# Mutating a nanobody against UPF0235 protein A3K68_02990

Our starting design is a nanobody that lays its three CDR loops over strands and neighbouring loops of UPF0235 protein A3K68_02990, from Euryarchaeota. Structures and outcomes here are all predictions, with no measured affinity behind them.

Target: MAGPIVREVEGHLVLEVVVAPGAARTEVRGEDPWRRALRIRVAAPARAGEANAELVRFLAERLRVPPSSVRIVSGARSNRKRVVLLDVPRDAVERALGTWRT

Starting nanobody: QVQLVESGGGLVQPGGSLRLSCAASGFTFDISNFAWFRQAPGKEREGVSWLEPFEGRTTYVDSVKDRFTISRHNANNTVYLQMNMLKPEDTAIYYCAASDSYFGGGIRENVQYWGQGTQVTVSS

Co-folded model of the target and the binder:
Amino acid sequence: MAGPIVREVEGHLVLEVVVAPGAARTEVRGEDPWRRALRIRVAAPARAGEANAELVRFLAERLRVPPSSVRIVSGARSNRKRVVLLDVPRDAVERALGTWRT
Amino acid sequence: QVQLVESGGGLVQPGGSLRLSCAASGFTFDISNFAWFRQAPGKEREGVSWLEPFEGRTTYVDSVKDRFTISRHNANNTVYLQMNMLKPEDTAIYYCAASDSYFGGGIRENVQYWGQGTQVTVSS
């Protein structure tokens, strides 16, 4: 059984994501257990800012929170991003982003 | 409201050191991205160093690598830039910058908040 999708870091819920740009649609593609990250394809080009904007839109929609509750705080040097999630319970995140397991 | 207040600038001889401070208030310090930018006379404002939250990944432009160190102290909500082995070409107004989202190395259009700047002058 894979571990939790989110973890608590310094009192904040943190989601690790490996992003693949250029997809036809934005979707969760499972997890990367080696890096403890959720794999997400985004329907946006690899251009700076566009993939991040689509990731924020997608996560906000799936978690039913405003986009300001989804903050990408790390990710300049890789397709790996660290996202802080505000004002959403851990269990809601696990349910919303873990549907690929079923 | 978010405020960033820089201090520690001044006149220093080549080879000298300065430590810049950026006192931050009005937002969640421990999850924010911070950066230092600088603007030399007649030049565009450019990124110098930036600091990601949590594990503290730091990034530097090549011209300051191994001479400058960015850091933060959560107890005081303060970001620092330690500048060693200063050169005349380091002369600039230095700006503290912050965003509650990642704003990628040196891209000033992604900066959400700016300080007012502190002058650093490196001269004989």
């Amino acid at each position: 059984m894979a571990g939790p999708i989110v973890r608590e870091v310094e009192g904040h819920l943190v989601l690790e994501v490996v992003v693949a740009p250029g997809a036809a649609r934005t979707e969760v593609r499972g997890e990367d257990p080696w890096r403890r990250a959720l794999r997400i394809r985004v329907a946006a080009p690899a251009r700076a800012g566009e993939a991040n904007a689509e990731l924020v839109r997608f996560l906000a929609e799936r978690l039913r929170v405003p986009p300001s509750s989804v903050r990408i705080v790390s990710g300049a040097r890789s397709n790996r991003k660290r996202v802080v999630l505000l004002d959403v319970p851990r269990d809601a995140v696990e349910r919303a982003l873990g549907t690929w397991r079923t | 409201q978010v405020q960033l207040v820089e201090s520690g600038g001044g006149l220093v001889q080549p080879g000298g050191s300065l430590r810049l401070s950026c006192a931050a208030s009005g937002f969640t310090f421990d999850i924010s991205n911070f950066a230092w930018f600088r603007q030399a006379p007649g030049k565009e404002r450019e990124g110098v160093s930036w600091l990601e939250p949590f594990e503290g990944r730091t990034t530097y432009v090549d011209s300051v690598k191994d001479r400058f160190t960015i850091s933060r102290h959560n107890a005081n909500n303060t970001v620092y830039l330690q500048m060693n082995m200063l050169k005349p070409e380091d002369t600039a107004i230095y700006y503290c910058a912050a965003s509650d989202s990642y704003f990628g190395g040196g891209i000033r259009e992604n900066v959400q908040y700016w300080g007012q700047g502190t002058q650093v002058t490196v001269s004989s």

Numbering is sequential along each chain, not by an antibody scheme. The binder's Ile31 (CDR1) and Phe54 (CDR2) share a largely nonpolar target patch around His12 and Val84. Binder Glu55 and Asp100 form salt bridges with target Arg82 and Arg71, respectively, while binder Tyr102 (CDR3) pairs backbone to backbone with target Ile72. Each mutant is compared with the parent, the best design so far.

## G104Y

What does G104Y do to the interaction? Nothing notable, by prediction. In CDR3, Gly104 has no lasting contact, whereas tyrosine reaches the target's Ala76 and Arg77. The added contact brings no evident gain, so the parent stays.

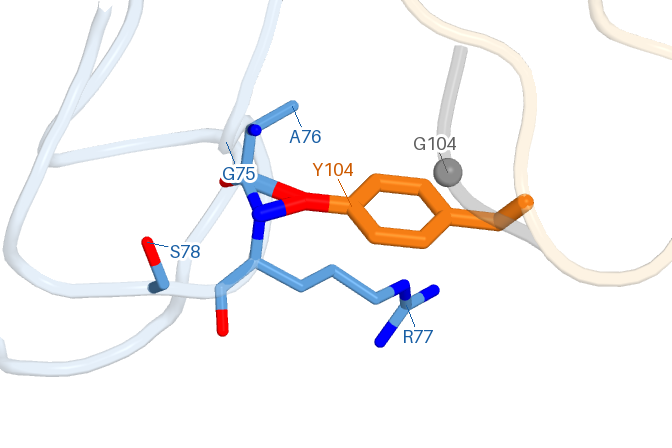
G104Y beside target Ala76 and Arg77, with the old side chain gray, the new one orange and target residues blue. Throughout, dashed lines are the polar contacts of just the one model drawn; only those that persist from model to model count as bonds in the text.

## I31F

Does I31F make the nanobody bind better? No, it is predicted to bind worse. Ile31 rests against target His12, Val84 and Leu86, but the mutant cannot be placed reliably. A rigid ring may be too bulky here.

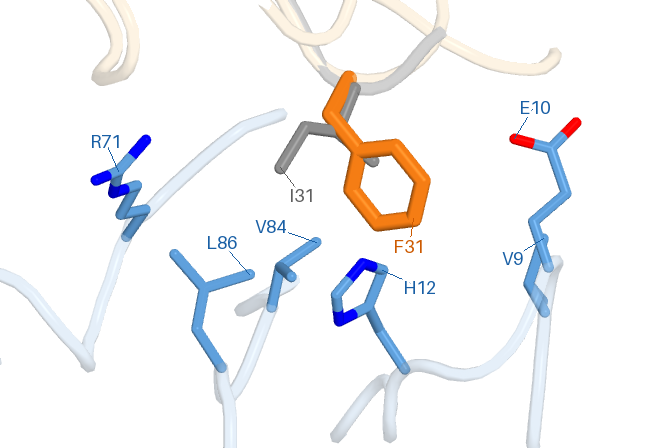
I31F with target His12, Val84 and Leu86.

## F54D

Does F54D give a better or a worse binder? A worse one, as modelled. Phe54 spreads over the target's Val9, Val14, Val73 and Val84, plus Glu10, His12 and Arg82. With aspartate, no dependable pose emerges, probably because a small charged group covers these valines poorly and is costly to strip of water.

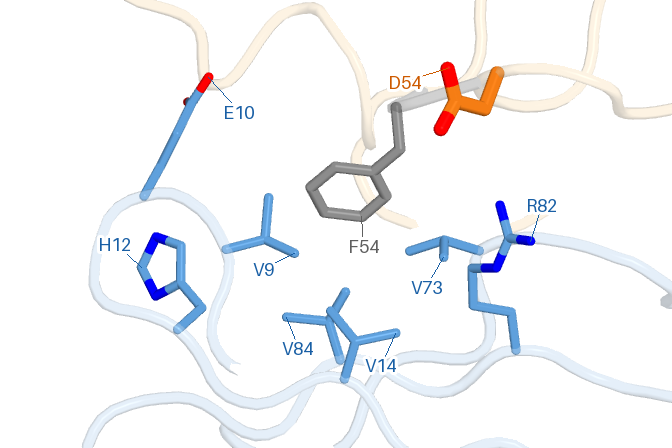
F54D amid target Val9, Val14, Val73 and Val84.

## T28I and D30S

Do T28I and D30S compromise recognition? No, predicted recognition improves, and this mutant becomes the parent. In CDR1, Thr28 grazes target His12, and isoleucine also brushes Leu86. Serine keeps Asp30's hydrogen bond to His12 without holding a negative charge near target Glu10. Relieved repulsion is plausible, though either mutation could be responsible.

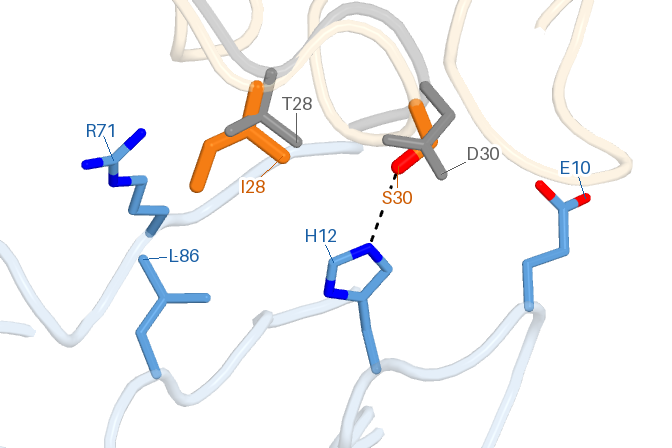
T28I and D30S near target Glu10, His12 and Leu86.

## E52L, I107E and N110W

Do E52L, I107E and N110W leave affinity intact? No, predicted affinity drops sharply. In CDR2, Glu52 hydrogen-bonds to target Ser74, which leucine's side chain cannot do. In CDR3, Ile107 only skims target Arg77, and Asn110 makes no regular contact. The mutant's placement is uncertain, and we cannot single out a cause.

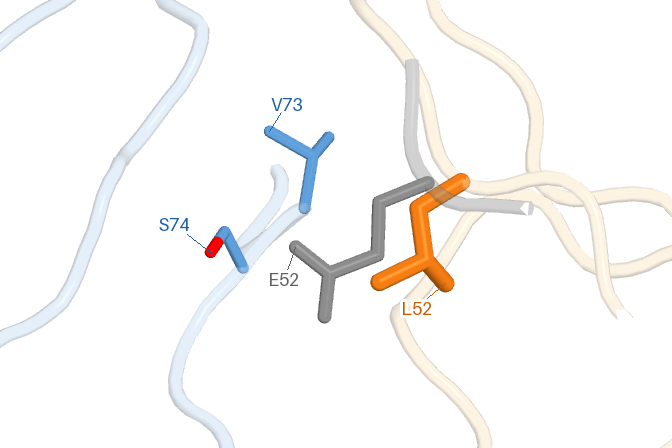
E52L beside target Val73 and Ser74.

## N33A and G104M

What do N33A and G104M do to the interaction? They are predicted to loosen it, leaving no trustworthy pose. Alanine removes the CDR1 amide that bonds to the backbone of target Val73. Methionine replaces a flexible glycine with no steady partner. Since position 104 tolerates tyrosine, the lost amide is the likelier suspect.

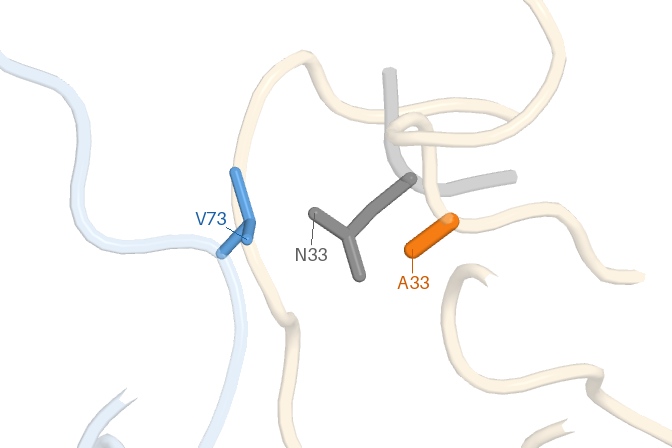
N33A next to target Val73.

## S30G, N33V and E52R

Do S30G, N33V and E52R improve binding? No, computed binding is far worse, with no clear placement. The original side chains hydrogen-bond to target His12, the Val73 backbone and Ser74, respectively. Glycine and valine lack polar side chains, and arginine reverses a charge, so several losses may add up.

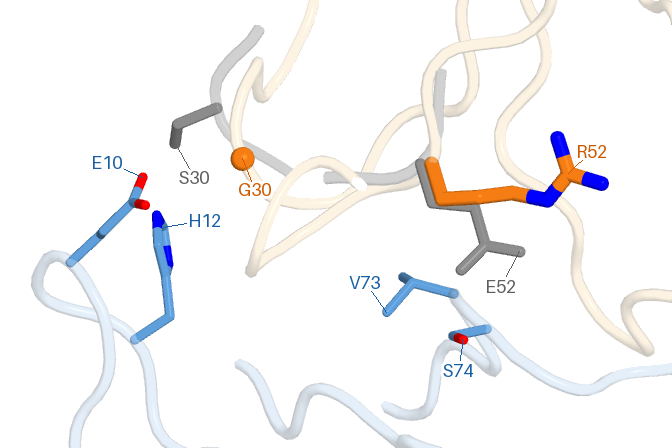
S30G and E52R laid onto the parent's pose, near target His12 and Ser74.

## I28V, F54W and N110L

Do I28V, F54W and N110L make a better or a worse binder? A far worse one, by prediction, and its pose is unresolved. Valine shortens a marginal contact with target His12 and Leu86, tryptophan enlarges the ring on the valine patch, and leucine replaces an asparagine without a partner. Crowding at 54 is one possibility.

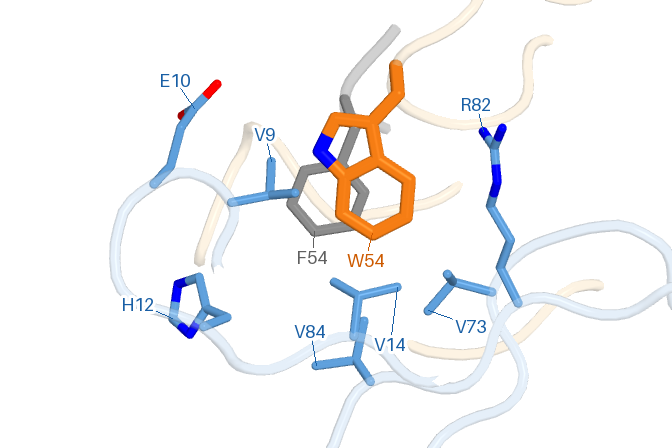
F54W with target Val9, Val14, Val73 and Val84.

## F54Y, Y102N and I107V

Do F54Y, Y102N and I107V compromise recognition? Yes, predicted recognition suffers, and no convincing complex emerges. Tyrosine brings a hydroxyl to the valine patch, asparagine removes the ring lying against target Ala76, and valine trims a faint contact with Arg77. Either aromatic substitution might cost nonpolar contact.

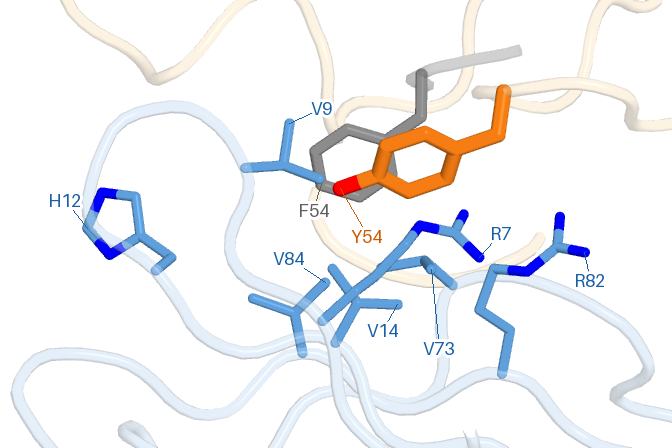
F54Y with target Val9, Val14, Val73 and Val84.

## S30T and E52S

Does affinity survive S30T and E52S? No, the expected affinity falls steeply, and the pose becomes uncertain. Both new side chains can hydrogen-bond, but threonine adds a branch beside target His12, and serine may be too short to reach target Ser74. Polarity alone seems insufficient.

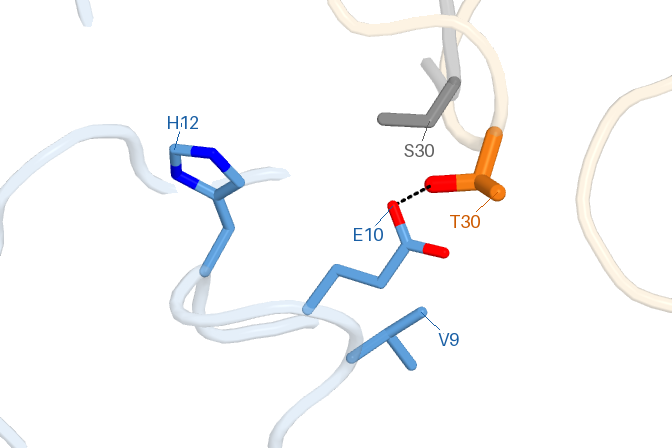
S30T near target Glu10 and His12.

## S30H

What does S30H do to the interaction? It loosens it, as modelled, with no reliable pose remaining. Ser30 hydrogen-bonds to target His12, and a bulky imidazole may be unable to reproduce that geometry.

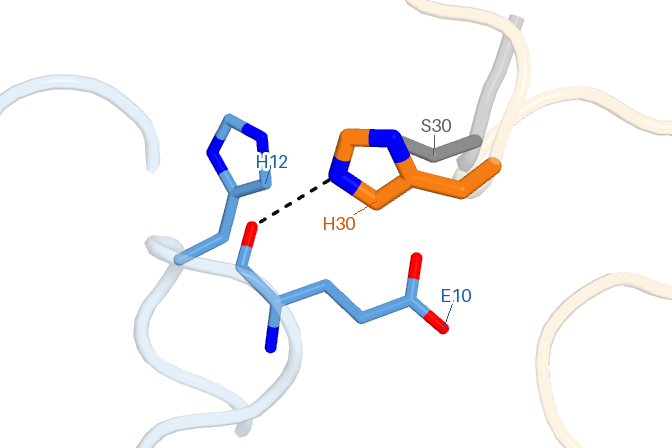
S30H near target Glu10 and His12.

## P53Y, Y102F and I107L

Do P53Y, Y102F and I107L strengthen binding? No, predicted binding is much weaker, and the mutant has no settled position. A large ring replaces the compact CDR2 proline against target Val73. Residue 102 loses its hydroxyl near target Ala76, and residue 107 changes shape near Arg77. We cannot separate their effects from this mutant alone.

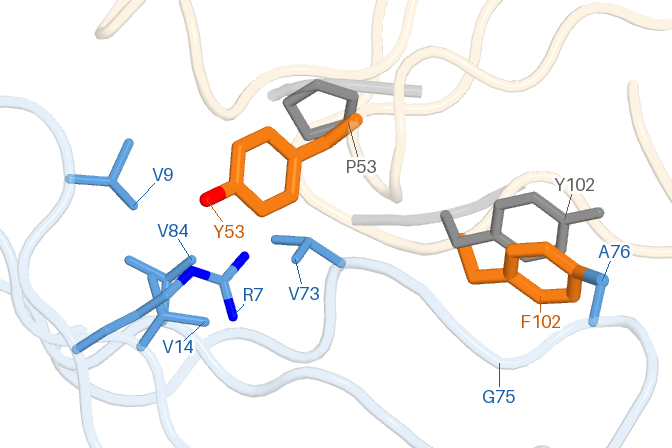
P53Y and Y102F with target Val73 and Ala76.

## Y102F

Is the single mutant Y102F a better or a worse binder? A better one, by prediction, and it becomes the parent. Phenylalanine keeps the backbone bond to target Ile72 and the contact with Ala76, and now also lies against Ile72, Val73 and Ser74. Binder Ser101 gains contact with target Arg71 and a bond to Ile72's backbone, while binder Glu55 regains its Arg82 bridge. Without the hydroxyl, the ring probably settles closer to the strand. The previous loss thus points to P53Y or I107L.

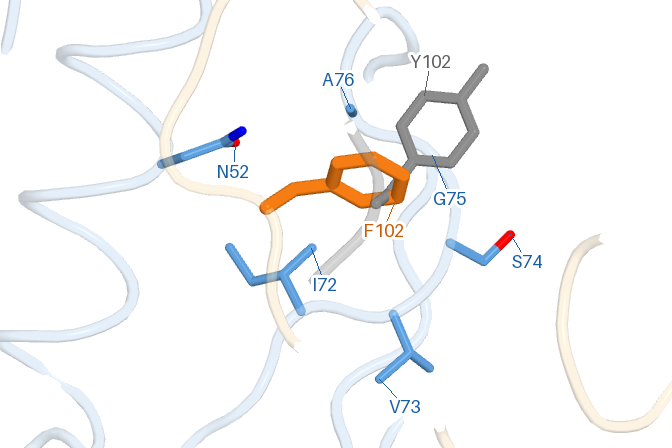
Y102F along target Ile72, Val73, Ser74 and Ala76, with the old binder laid onto the new pose.

## I31V and N33Q

Do I31V and N33Q compromise recognition? Yes, computed recognition declines. The pose shifts: residue 31 keeps target Val84 but trades His12 for Val9 and Val73, and the longer Gln33 loses the bond to Val73's backbone. Binder Ser30 also lets go of His12. New CDR1 contacts with target Glu10 apparently do not compensate.

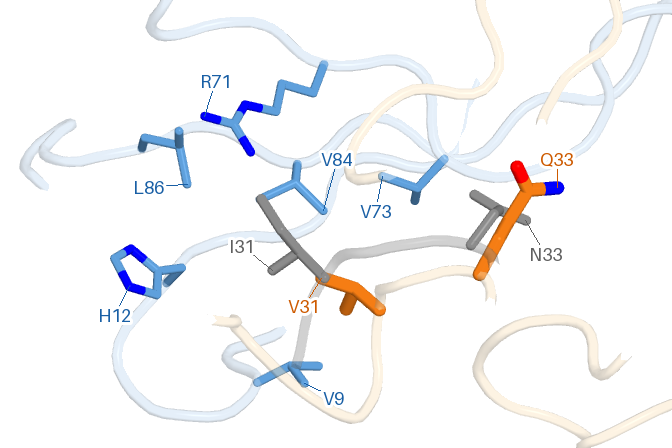
I31V and N33Q with target Val9, His12, Val73 and Val84.

## S30D and S101D

Do S30D and S101D leave affinity intact? No, predicted affinity falls a long way, with no credible pose. Asp30 restores the negative charge that sat near target Glu10. Asp101 could attract target Arg71, but it replaces a serine bonded to Ile72's backbone, where a carboxylate may fit poorly.

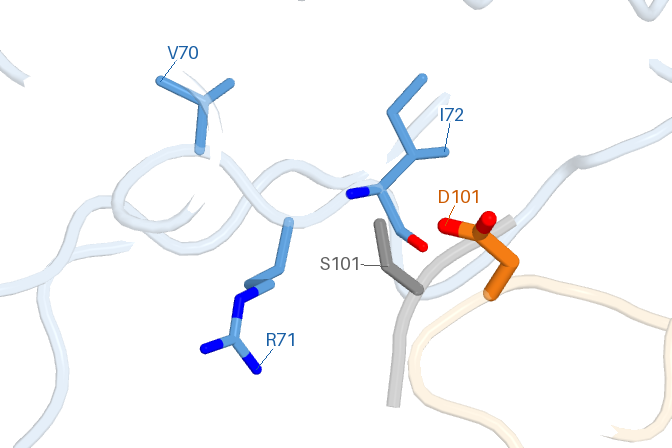
S101D laid onto the parent's pose, beside target Val70, Arg71 and Ile72.

## S99K, F103N and G104Y

What do S99K, F103N and G104Y do to the interaction? They are predicted to tighten it, and all three are carried forward. In CDR3, residue 99 has no steady contact before or after. Phe103 only brushes target Gly49 and Asn52, whereas asparagine meets Val56 and hydrogen-bonds to the backbones of Val70 and Ile72. Tyr104 turns a glancing contact into a firm one with the target's helical Ala53.

Binder Phe102 gains a backbone bond to target Asn52, and binder Glu109 bridges to Arg77, although Ser101 loses its Ile72 bond. G104Y changed little in the starting design, so Asn103 is an appealing explanation, but no mutant isolates it.

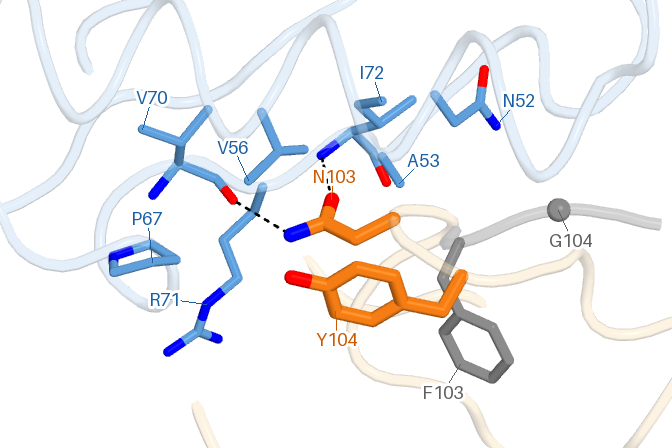
F103N and G104Y with target Ala53, Val56, Val70 and Ile72.

## F54W

Does F54W alone improve binding? No, the mutant is predicted to bind worse. Tryptophan keeps target Val9, Val14 and Val84 and adds Val73 and Arg82, but gives up Glu10 and His12. The larger ring stays on the patch yet presumably fits it less well.

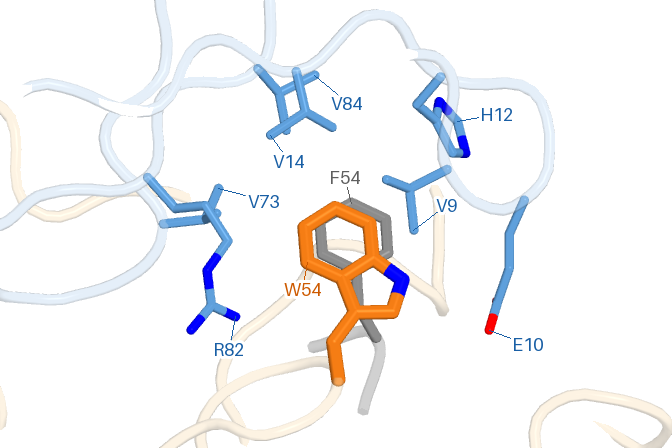
F54W among target Val9, His12, Val14, Val73, Arg82 and Val84.

## P53V

Does P53V give a better or a worse binder? A better one, as computed, and it is kept. Proline touches target Val73, while valine has no steady contact. Binder Glu55 takes over the hydrogen bond to target Ser74 from Glu52, Asp100 gains contact with Arg71, and Phe54 leaves Glu10. The benefit seems indirect, perhaps because CDR2 can rearrange without proline's constraint.

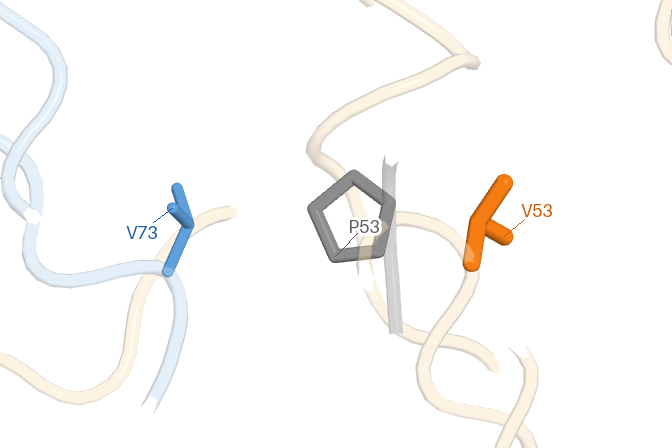
P53V beside target Val73.

## What this target wants

The best design carries T28I, D30S, P53V, S99K, Y102F, F103N and G104Y. It is predicted to bind far better than the start, with a confidently modelled interface.

Final nanobody: QVQLVESGGGLVQPGGSLRLSCAASGFIFSISNFAWFRQAPGKEREGVSWLEVFEGRTTYVDSVKDRFTISRHNANNTVYLQMNMLKPEDTAIYYCAAKDSFNYGGIRENVQYWGQGTQVTVSS

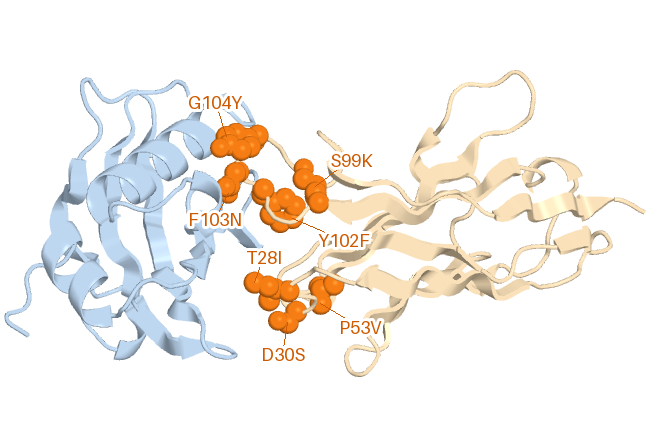
The final complex, with the target pale blue, the binder pale orange and side chains that differ from the start as orange spheres.

The predictions favor closely fitting hydrophobic side chains over the target's strands: Ile31 against Val73 and Val84, and Phe54 against Val73 and Arg82, with Ile28 reaching Leu86 nearby. In CDR3, they favor Phe102 pairing with target Ile72, a small amide at 103 bonding to exposed backbone, and Tyr104 on the target's helix. Binder Asp100 and Ser101 rest against Arg71, while the acidic Glu55 and Glu109 meet Arg82 and Arg77.

The predictions disfavor a larger ring or an acid at 54, phenylalanine at 31 and histidine at 30, where a small neutral serine does well. Replacing Asn33 or Glu52, or putting an acid at 101, also fares poorly, though only tested alongside other mutations. Here, fit and backbone hydrogen bonds appear to matter more than added bulk.